# Fitting a nanobody to a charged surface of a DUF7336 protein

The site posed a problem of mixed chemistry: acidic side chains lay among arginines and small hydrophobic residues, so a binder had to accommodate both charges while covering nonpolar surface. The target was a DUF7336 domain-containing protein from a viral metagenome.

Target sequence: MAMVYLLVTGEYSDYSVKGVCSTKERAEALVKEYCELRVEEMELNGIPCPPKGYHCFCVGMRLSSGVVDYHERCDRGETPEFDVGPNRIVWTGFARDTRHAIKITNEKRIQELARRDLQGADKLEHF

Starting nanobody: QVQLVESGGGLVQPGRSLRLSCAASGYTVRDYHMAWYRQAPGKQRELVASIFKNGLTDYADSVKGRFTISRDNGKNTVYLQMNSLKPEDTAVYYCNVNYPNYWGQGTQVTVSS

Modelled complex:
């Protein structure tokens, strides 16, 4: 897994990428020279390509009921992941369409409920 | 490398409030799923509150209505406002970032009369 090293300034609305280094050593040397720069690392080609005919979706769902909190296209380069809160889940991943994304999210919900029943006290010990 | 530093814990009487902070550094500009967990002596670690990438919040039933998670992206900080504290809230509180999966070192909260 190849890493690149961004040289950046500012935060949030003032955030700006000033350059990219292929090695950490070169990035660190530049930070010593330019005091407002800092280094952020990023995986080269880290945003996965969707399979043909698939798009990235984000779906939020109530864990116990399966009620959908929201669904949307994830068109800002989001990485697939599954986030679990105490009573809600959010699935980000590739699906054919909204209906398919919701179906996948519900399958993840059922798996999480089963995992909690197997472990008893609904505690998320492994992460 | 992401670093998480919790602060704001302490000893308080029942019914009082505390505000925990979790300062993050070394992350990308993307919002992360961030969470607070707690672990009382002899008990398993418990997920207490989450703030998801889109700002949606979620709470364990035992703390709903008393605790509030919030995020200040300008300061790279997540907060847990804990009101109406009870002895049952006594625990080490940890903040967590889901992607990448990082944990703070924890801050002790003790609620006793």
């Amino acid at each position: 897994m190849a890493m690149v090293y961004l040289l950046v300034t500012g935060e949030y609305s003032d955030y700006s990428v000033k350059g990219v280094c292929s090695t950490k050593e070169r990035a660190e040397a530049l930070v010593k020279e330019y005091c407002e720069l800092r280094v952020e690392e990023m995986e080269l080609n880290g945003i996965p390509c969707p399979p043909k005919g698939y798009h990235c979706f984000c779906v939020g769902m109530r864990l116990s009921s399966g009620v959908v909190d929201y669904h949307e296209r994830c068109d800002r380069g989001e990485t697939p992941e599954f986030d679990v809160g105490p009573n809600r889940i959010v699935w980000t991943g590739f699906a054919r369409d909204t209906r398919h994304a919701i179906k996948i999210t519900n399958e993840k919900r059922i798996q999480e409920l089963a995992r909690r029943d197997l472990q008893g006290a609904d505690k998320l010990e492994h992460f | 490398q992401v670093q998480l530093v919790e602060s704001g814990g302490g000893l308080v009487q029942p019914g009082r409030s505390l505000r925990l902070s979790c300062a993050a550094s070394g992350y990308t500009v993307r919002d992360y799923h961030m969470a607070w967990y707690r672990q009382a002596p002899g008990k398993q670690r418990e997920l207490v509150a989450s703030i998801f990438k889109n700002g949606l919040t979620d709470y364990a039933d035992s703390v709903k209505g008393r605790f509030t998670i919030s995020r200040d992206n300008g300061k790279n900080t997540v907060y847990l406002q804990m009101n109406s504290l009870k002895p049952e809230d006594t625990a080490v509180y940890y903040c967590n970032v889901n992607y990448p999966n990082y944990w703070g070192q924890g801050t002790q909260v003790t609620v006793s009369s």

All structures and binding outcomes here were predictions, with no measured affinities behind them. Numbering is sequential along each chain and follows no antibody scheme. Residues belong to the nanobody unless marked as the target's.

In the starting model, CDR2 covered a strand and turn spanning target D83 to V90. F52 lay against this stretch, and D58 hydrogen-bonded to the backbone of target N87 and R88. K53 paired with target E81, while H33 and N98 met target D83.

## CDR2 and the target's turn

Candidate 1 replaced Y with I at position 27, N with D at 54 and N with P at 98, which was predicted to be harmless but no gain. D54 traded a hydrogen bond to target Y70 for packing there and a salt bridge with target R88. P98 lost the hydrogen bond to target D83, position 27 still had no lasting contact, and the pose shifted. Gains and losses may have cancelled, and the starting design stayed.

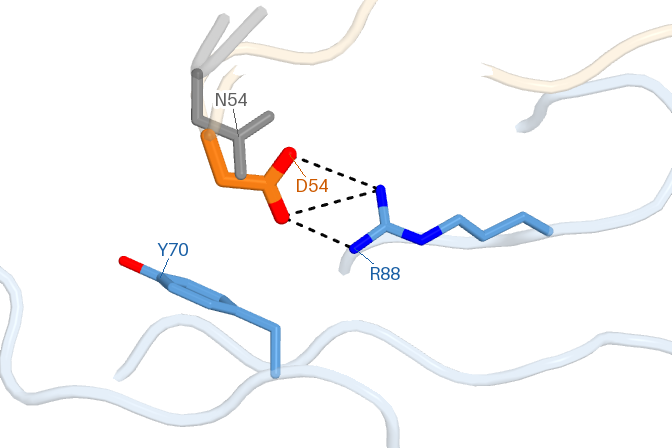
N to D at position 54 beside target Y70 and R88, with the old side chain gray, the new one orange and target residues blue. In every panel, a dashed line is a polar contact in that particular model; the text goes by what most predictions agree on, which may be fewer bonds.

Candidate 2 combined T to P at position 28, N to D at 54 and Y to V at 99, and was predicted to be helpful. D54 again paired with target R88, this time with N98 intact. V99 settled against target E81, which the tyrosine had only grazed, while P28 stayed at the fringe of target E40. Charge pairing and closer packing may both have contributed. This became the best design so far.

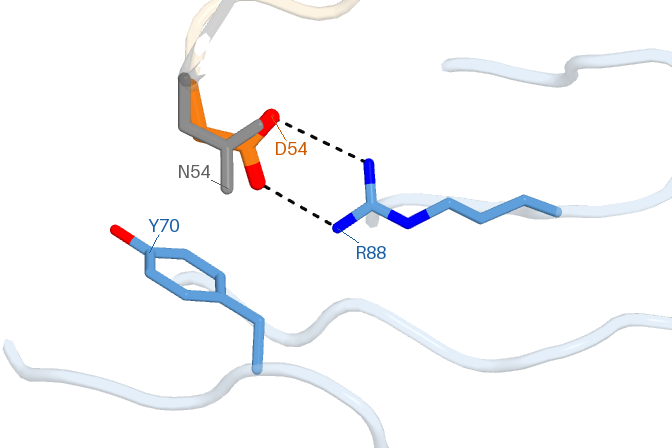
N to D at position 54, with target Y70 and R88.

Candidate 3 carried P to E at position 28, D to A at 54, L to F at 56 and D to E at 58. The set was predicted to be very harmful, and no reliable pose emerged. Alanine could not keep the salt bridge to target R88, and the larger side chains at 56 and 58 may have disturbed the fit around that same arginine.

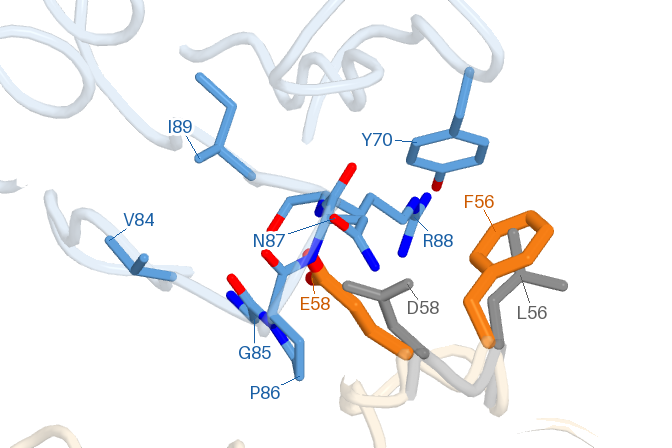
D to E at position 58 and L to F at 56, laid onto the earlier pose, with target Y70 and V84 through I89.

Candidate 4, T to P at position 57 alone, was predicted to be helpful and was carried forward. Neither residue held a contact with the target, so contacts did not explain the gain. Proline may have stiffened the backbone beside D58.

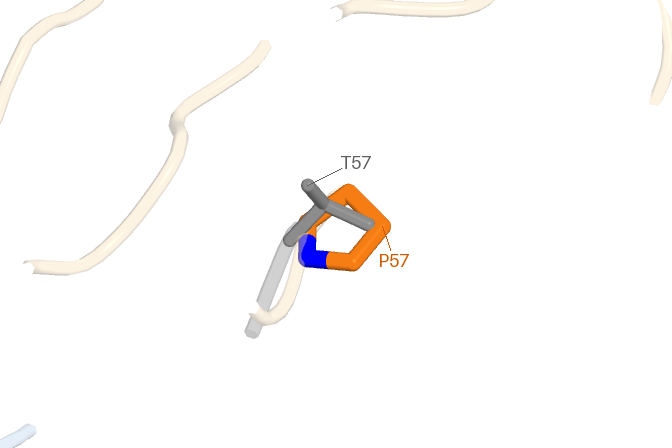
T to P at position 57, with no target residue near enough to draw.

Candidate 5 brought R to V at position 30, F to W at 52, D to K at 54 and D to Y at 58. Predicted to be very harmful, it could not be placed with confidence. R30 had been free of the target, but the other replacements put a positive charge where target R88 had found a partner and added bulk at two closely packed positions.

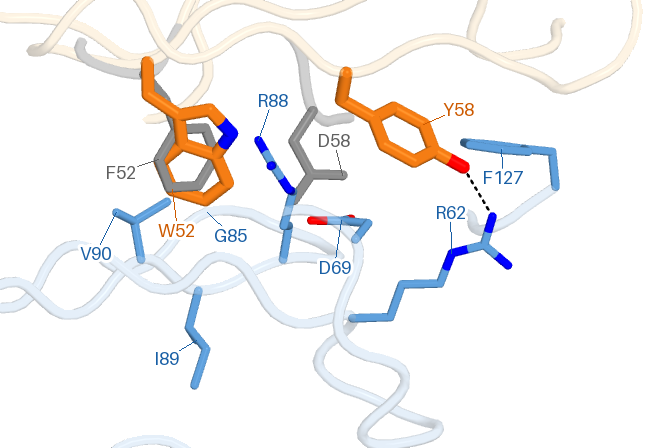
F to W at position 52 and D to Y at 58, with target R62, D69, G85, R88, I89, V90 and F127.

## Around the target's D83 strand

For candidate 6, N to T at position 98 was predicted to be harmful. Asparagine had hydrogen-bonded to target D83 and the backbone of target F82, whereas threonine only brushed them. Its shorter, branched side chain probably lacked the amide's reach.

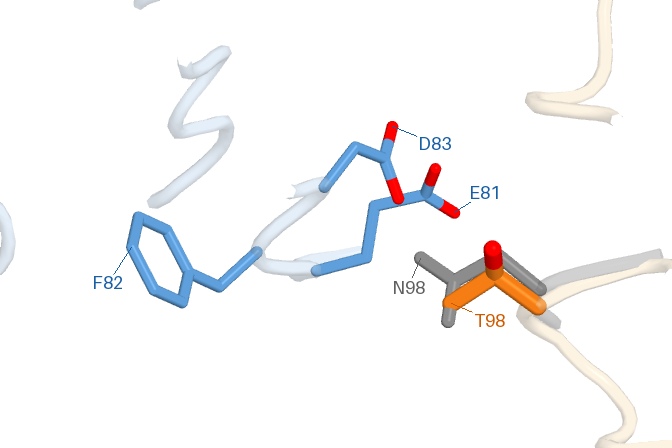
N to T at position 98, with target E81, F82 and D83.

Candidate 7 joined H to S at position 33, S to T at 50, D to S at 54 and Y to Q at 59, a combination predicted to be harmful. S33 gained a hydrogen bond to target D83, T50 gained one to the backbone of target V84, and Q59 kept the backbone bond to target N87. These apparently did not offset losing the salt bridge to target R88 and some packing by F52 and V99.

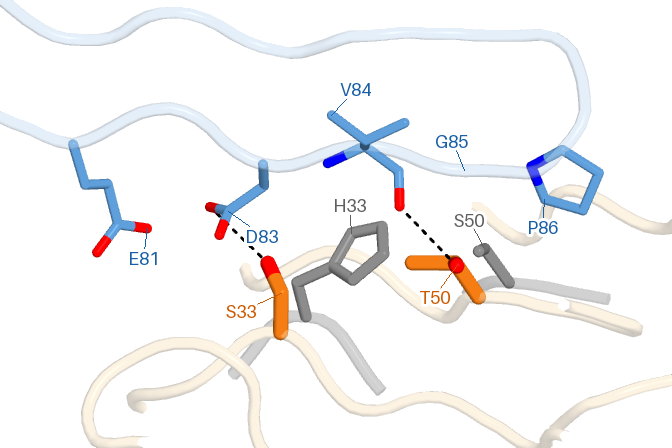
H to S at position 33 and S to T at 50, with target E81 and D83 through P86.

V to S at position 29, candidate 8, was predicted to be harmless, with no clear benefit, and was not kept. Neither side chain engaged the target, although K53 gained a hydrogen bond to target T92.

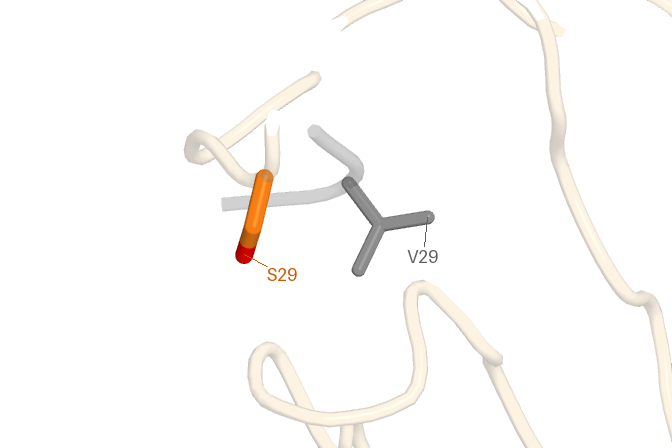
V to S at position 29, with the old binder laid onto the new pose and no target residue within range.

Candidate 9 made four replacements: S to D at position 50, F to Y at 52, D to E at 58 and Y to F at 59. They were predicted to be very harmful and left no dependable pose. A new carboxylate near target V84 to P86, a hydroxyl on the closely packed ring at 52 or a longer acid at 58 could each have been responsible.

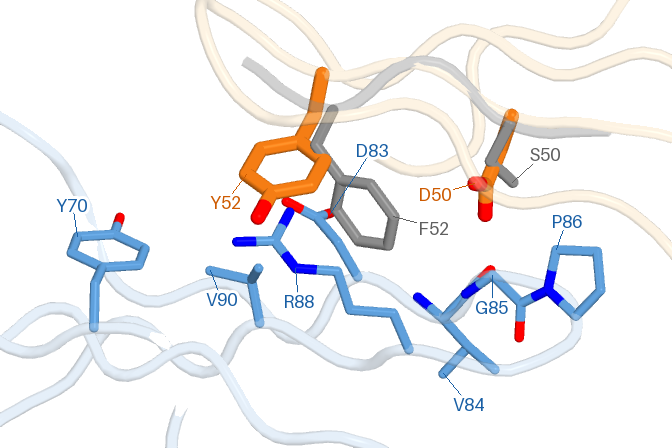
F to Y at position 52 and S to D at 50, laid onto the earlier pose, with target Y70, D83 through P86, R88 and V90.

In candidate 10, H to Y at position 33, D to N at 54 and N to R at 98 were predicted to be severely harmful. The pose was uncertain. Both partners of target D83 had grown, perhaps crowding the strand, and the charge facing target R88 was gone.

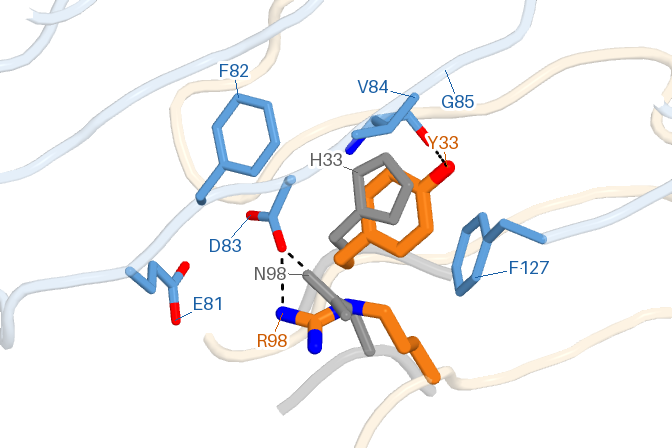
H to Y at position 33 and N to R at 98, with target E81 through G85 and F127.

Candidate 11 had S to E at position 50, F to Y at 52, K to N at 53 and N to R at 98. It too was predicted to be very harmful, with no trustworthy placement. It removed the lysine paired with target E81 and the amide bonded to target F82 and D83, though no single cause could be isolated.

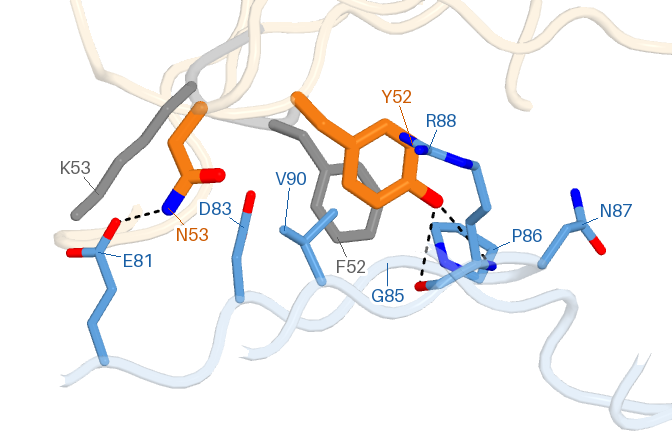
F to Y at position 52 and K to N at 53, with target E81, D83, G85 through R88 and V90.

## CDR1, CDR2 and the target's charged side chains

Candidate 12 combined Y to R at position 27, V to S at 29, D to R at 31 and M to N at 34, and was predicted to be helpful. None of these positions had held a steady contact before. Now R27 lay against target Y15, and R31 formed salt bridges with target E72 and E78, despite the nearby target R76. The unchanged R30 also paired with target E81, while S29 and N34 stayed out of contact. A more positive CDR1 plausibly suited this acidic patch, and all four replacements entered the best design so far.

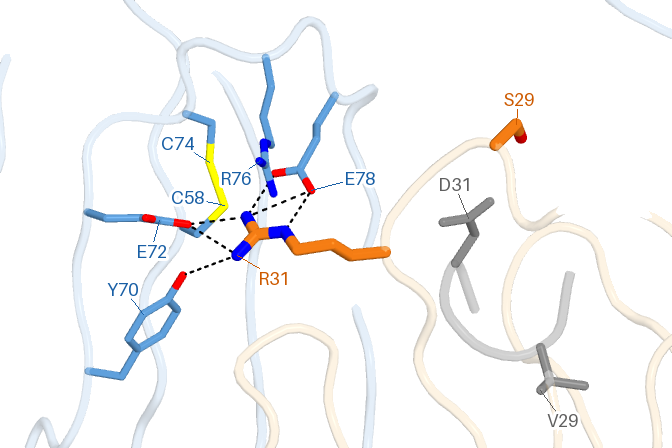
D to R at position 31 and V to S at 29, with target C58, Y70, E72, C74, R76 and E78.

Candidate 13, R to F at position 30, was predicted to be harmful. Phenylalanine offered no contact in place of the salt bridge to target E81, and R31 lost its bridge to target E78. This suggested that R30 also helped position its neighbour.

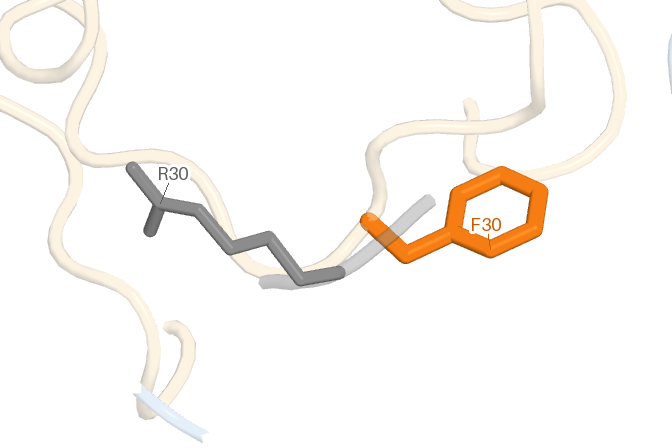
R to F at position 30, with the old binder laid onto the new pose and no target residue close enough to show.

With D to K at position 54, L to K at 56 and V to F at 99, candidate 14 was predicted to be very harmful. Positions 54 and 56 both let go of target R88, and F99 only skimmed target E81. K54 paired with target E72, but R31 lost that partner and R30 lost target E81. Positive charge seemed useful only in particular places.

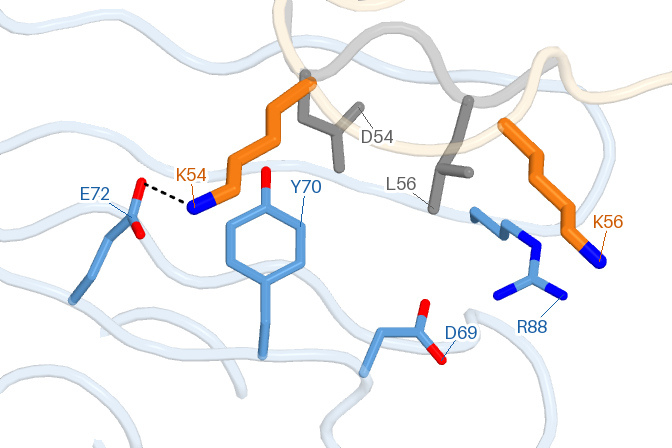
D to K at position 54 and L to K at 56, with target D69, Y70, E72 and R88.

Candidate 15 introduced R to A at position 27, K to P at 53 and Y to Q at 59, together predicted to be harmful. A27 left target Y15, and P53 could supply neither the salt bridge to target E81 nor the hydrogen bond to target T92. R31 also lost target E72. Q59 kept its backbone bond, making it a less likely cause.

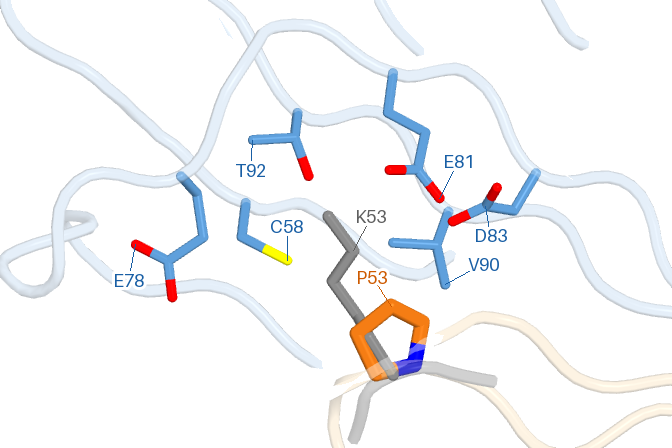
K to P at position 53, with target C58, E78, E81, D83, V90 and T92.

Candidate 16 carried R to G at position 27, R to K at 31, D to E at 58 and Y to G at 59. These were predicted to be very harmful. K31 retained the charge but neither salt bridge. E58 still bonded to the target's turn but lost a salt bridge that D58 had by then formed with target R62. The glycines gave up contacts with target Y15 and N87, so the damage was probably shared.

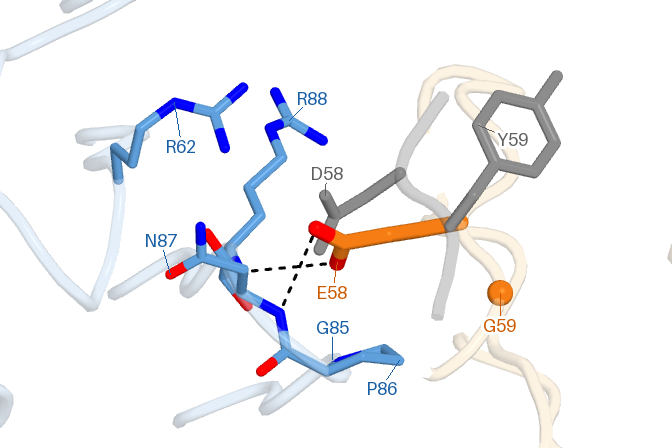
D to E at position 58 and Y to G at 59, with target R62 and G85 through R88.

## The whole interface

Candidate 12 was the best design overall, carrying R27, P28, S29, R31, N34, D54, P57 and V99. It was predicted to be far better than the start, with moderate confidence in its interface.

Final sequence: QVQLVESGGGLVQPGRSLRLSCAASGRPSRRYHNAWYRQAPGKQRELVASIFKDGLPDYADSVKGRFTISRDNGKNTVYLQMNSLKPEDTAVYYCNVNVPNYWGQGTQVTVSS

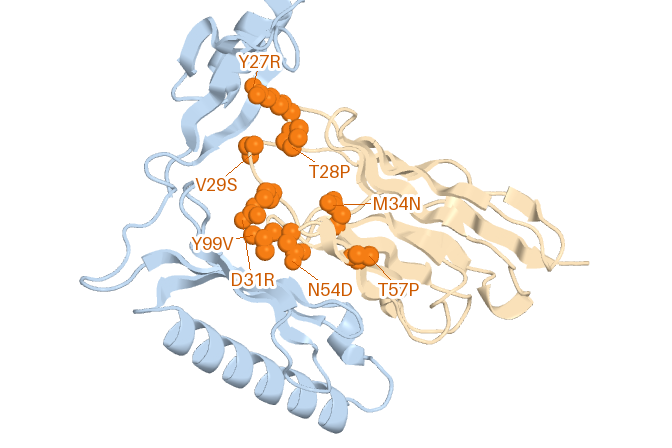
The final complex, with the target pale blue, the binder pale orange and side chains that differ from the start as orange spheres.

The predictions favored a binder that covered the target's strand and turn with phenylalanine at 52 and a short acid at 58, with aspartate at 54 and leucine at 56 meeting target R88 and proline at 57. On the acidic side they favored arginines at 30 and 31, lysine at 53, asparagine at 98 and a compact valine at 99. Single replacements supported only R30, P57 and N98, so the other preferences rested on contacts and grouped changes. The predictions argued against combinations that enlarged 52 or 58, made 54 positive or removed the basic side chains facing the target's glutamates.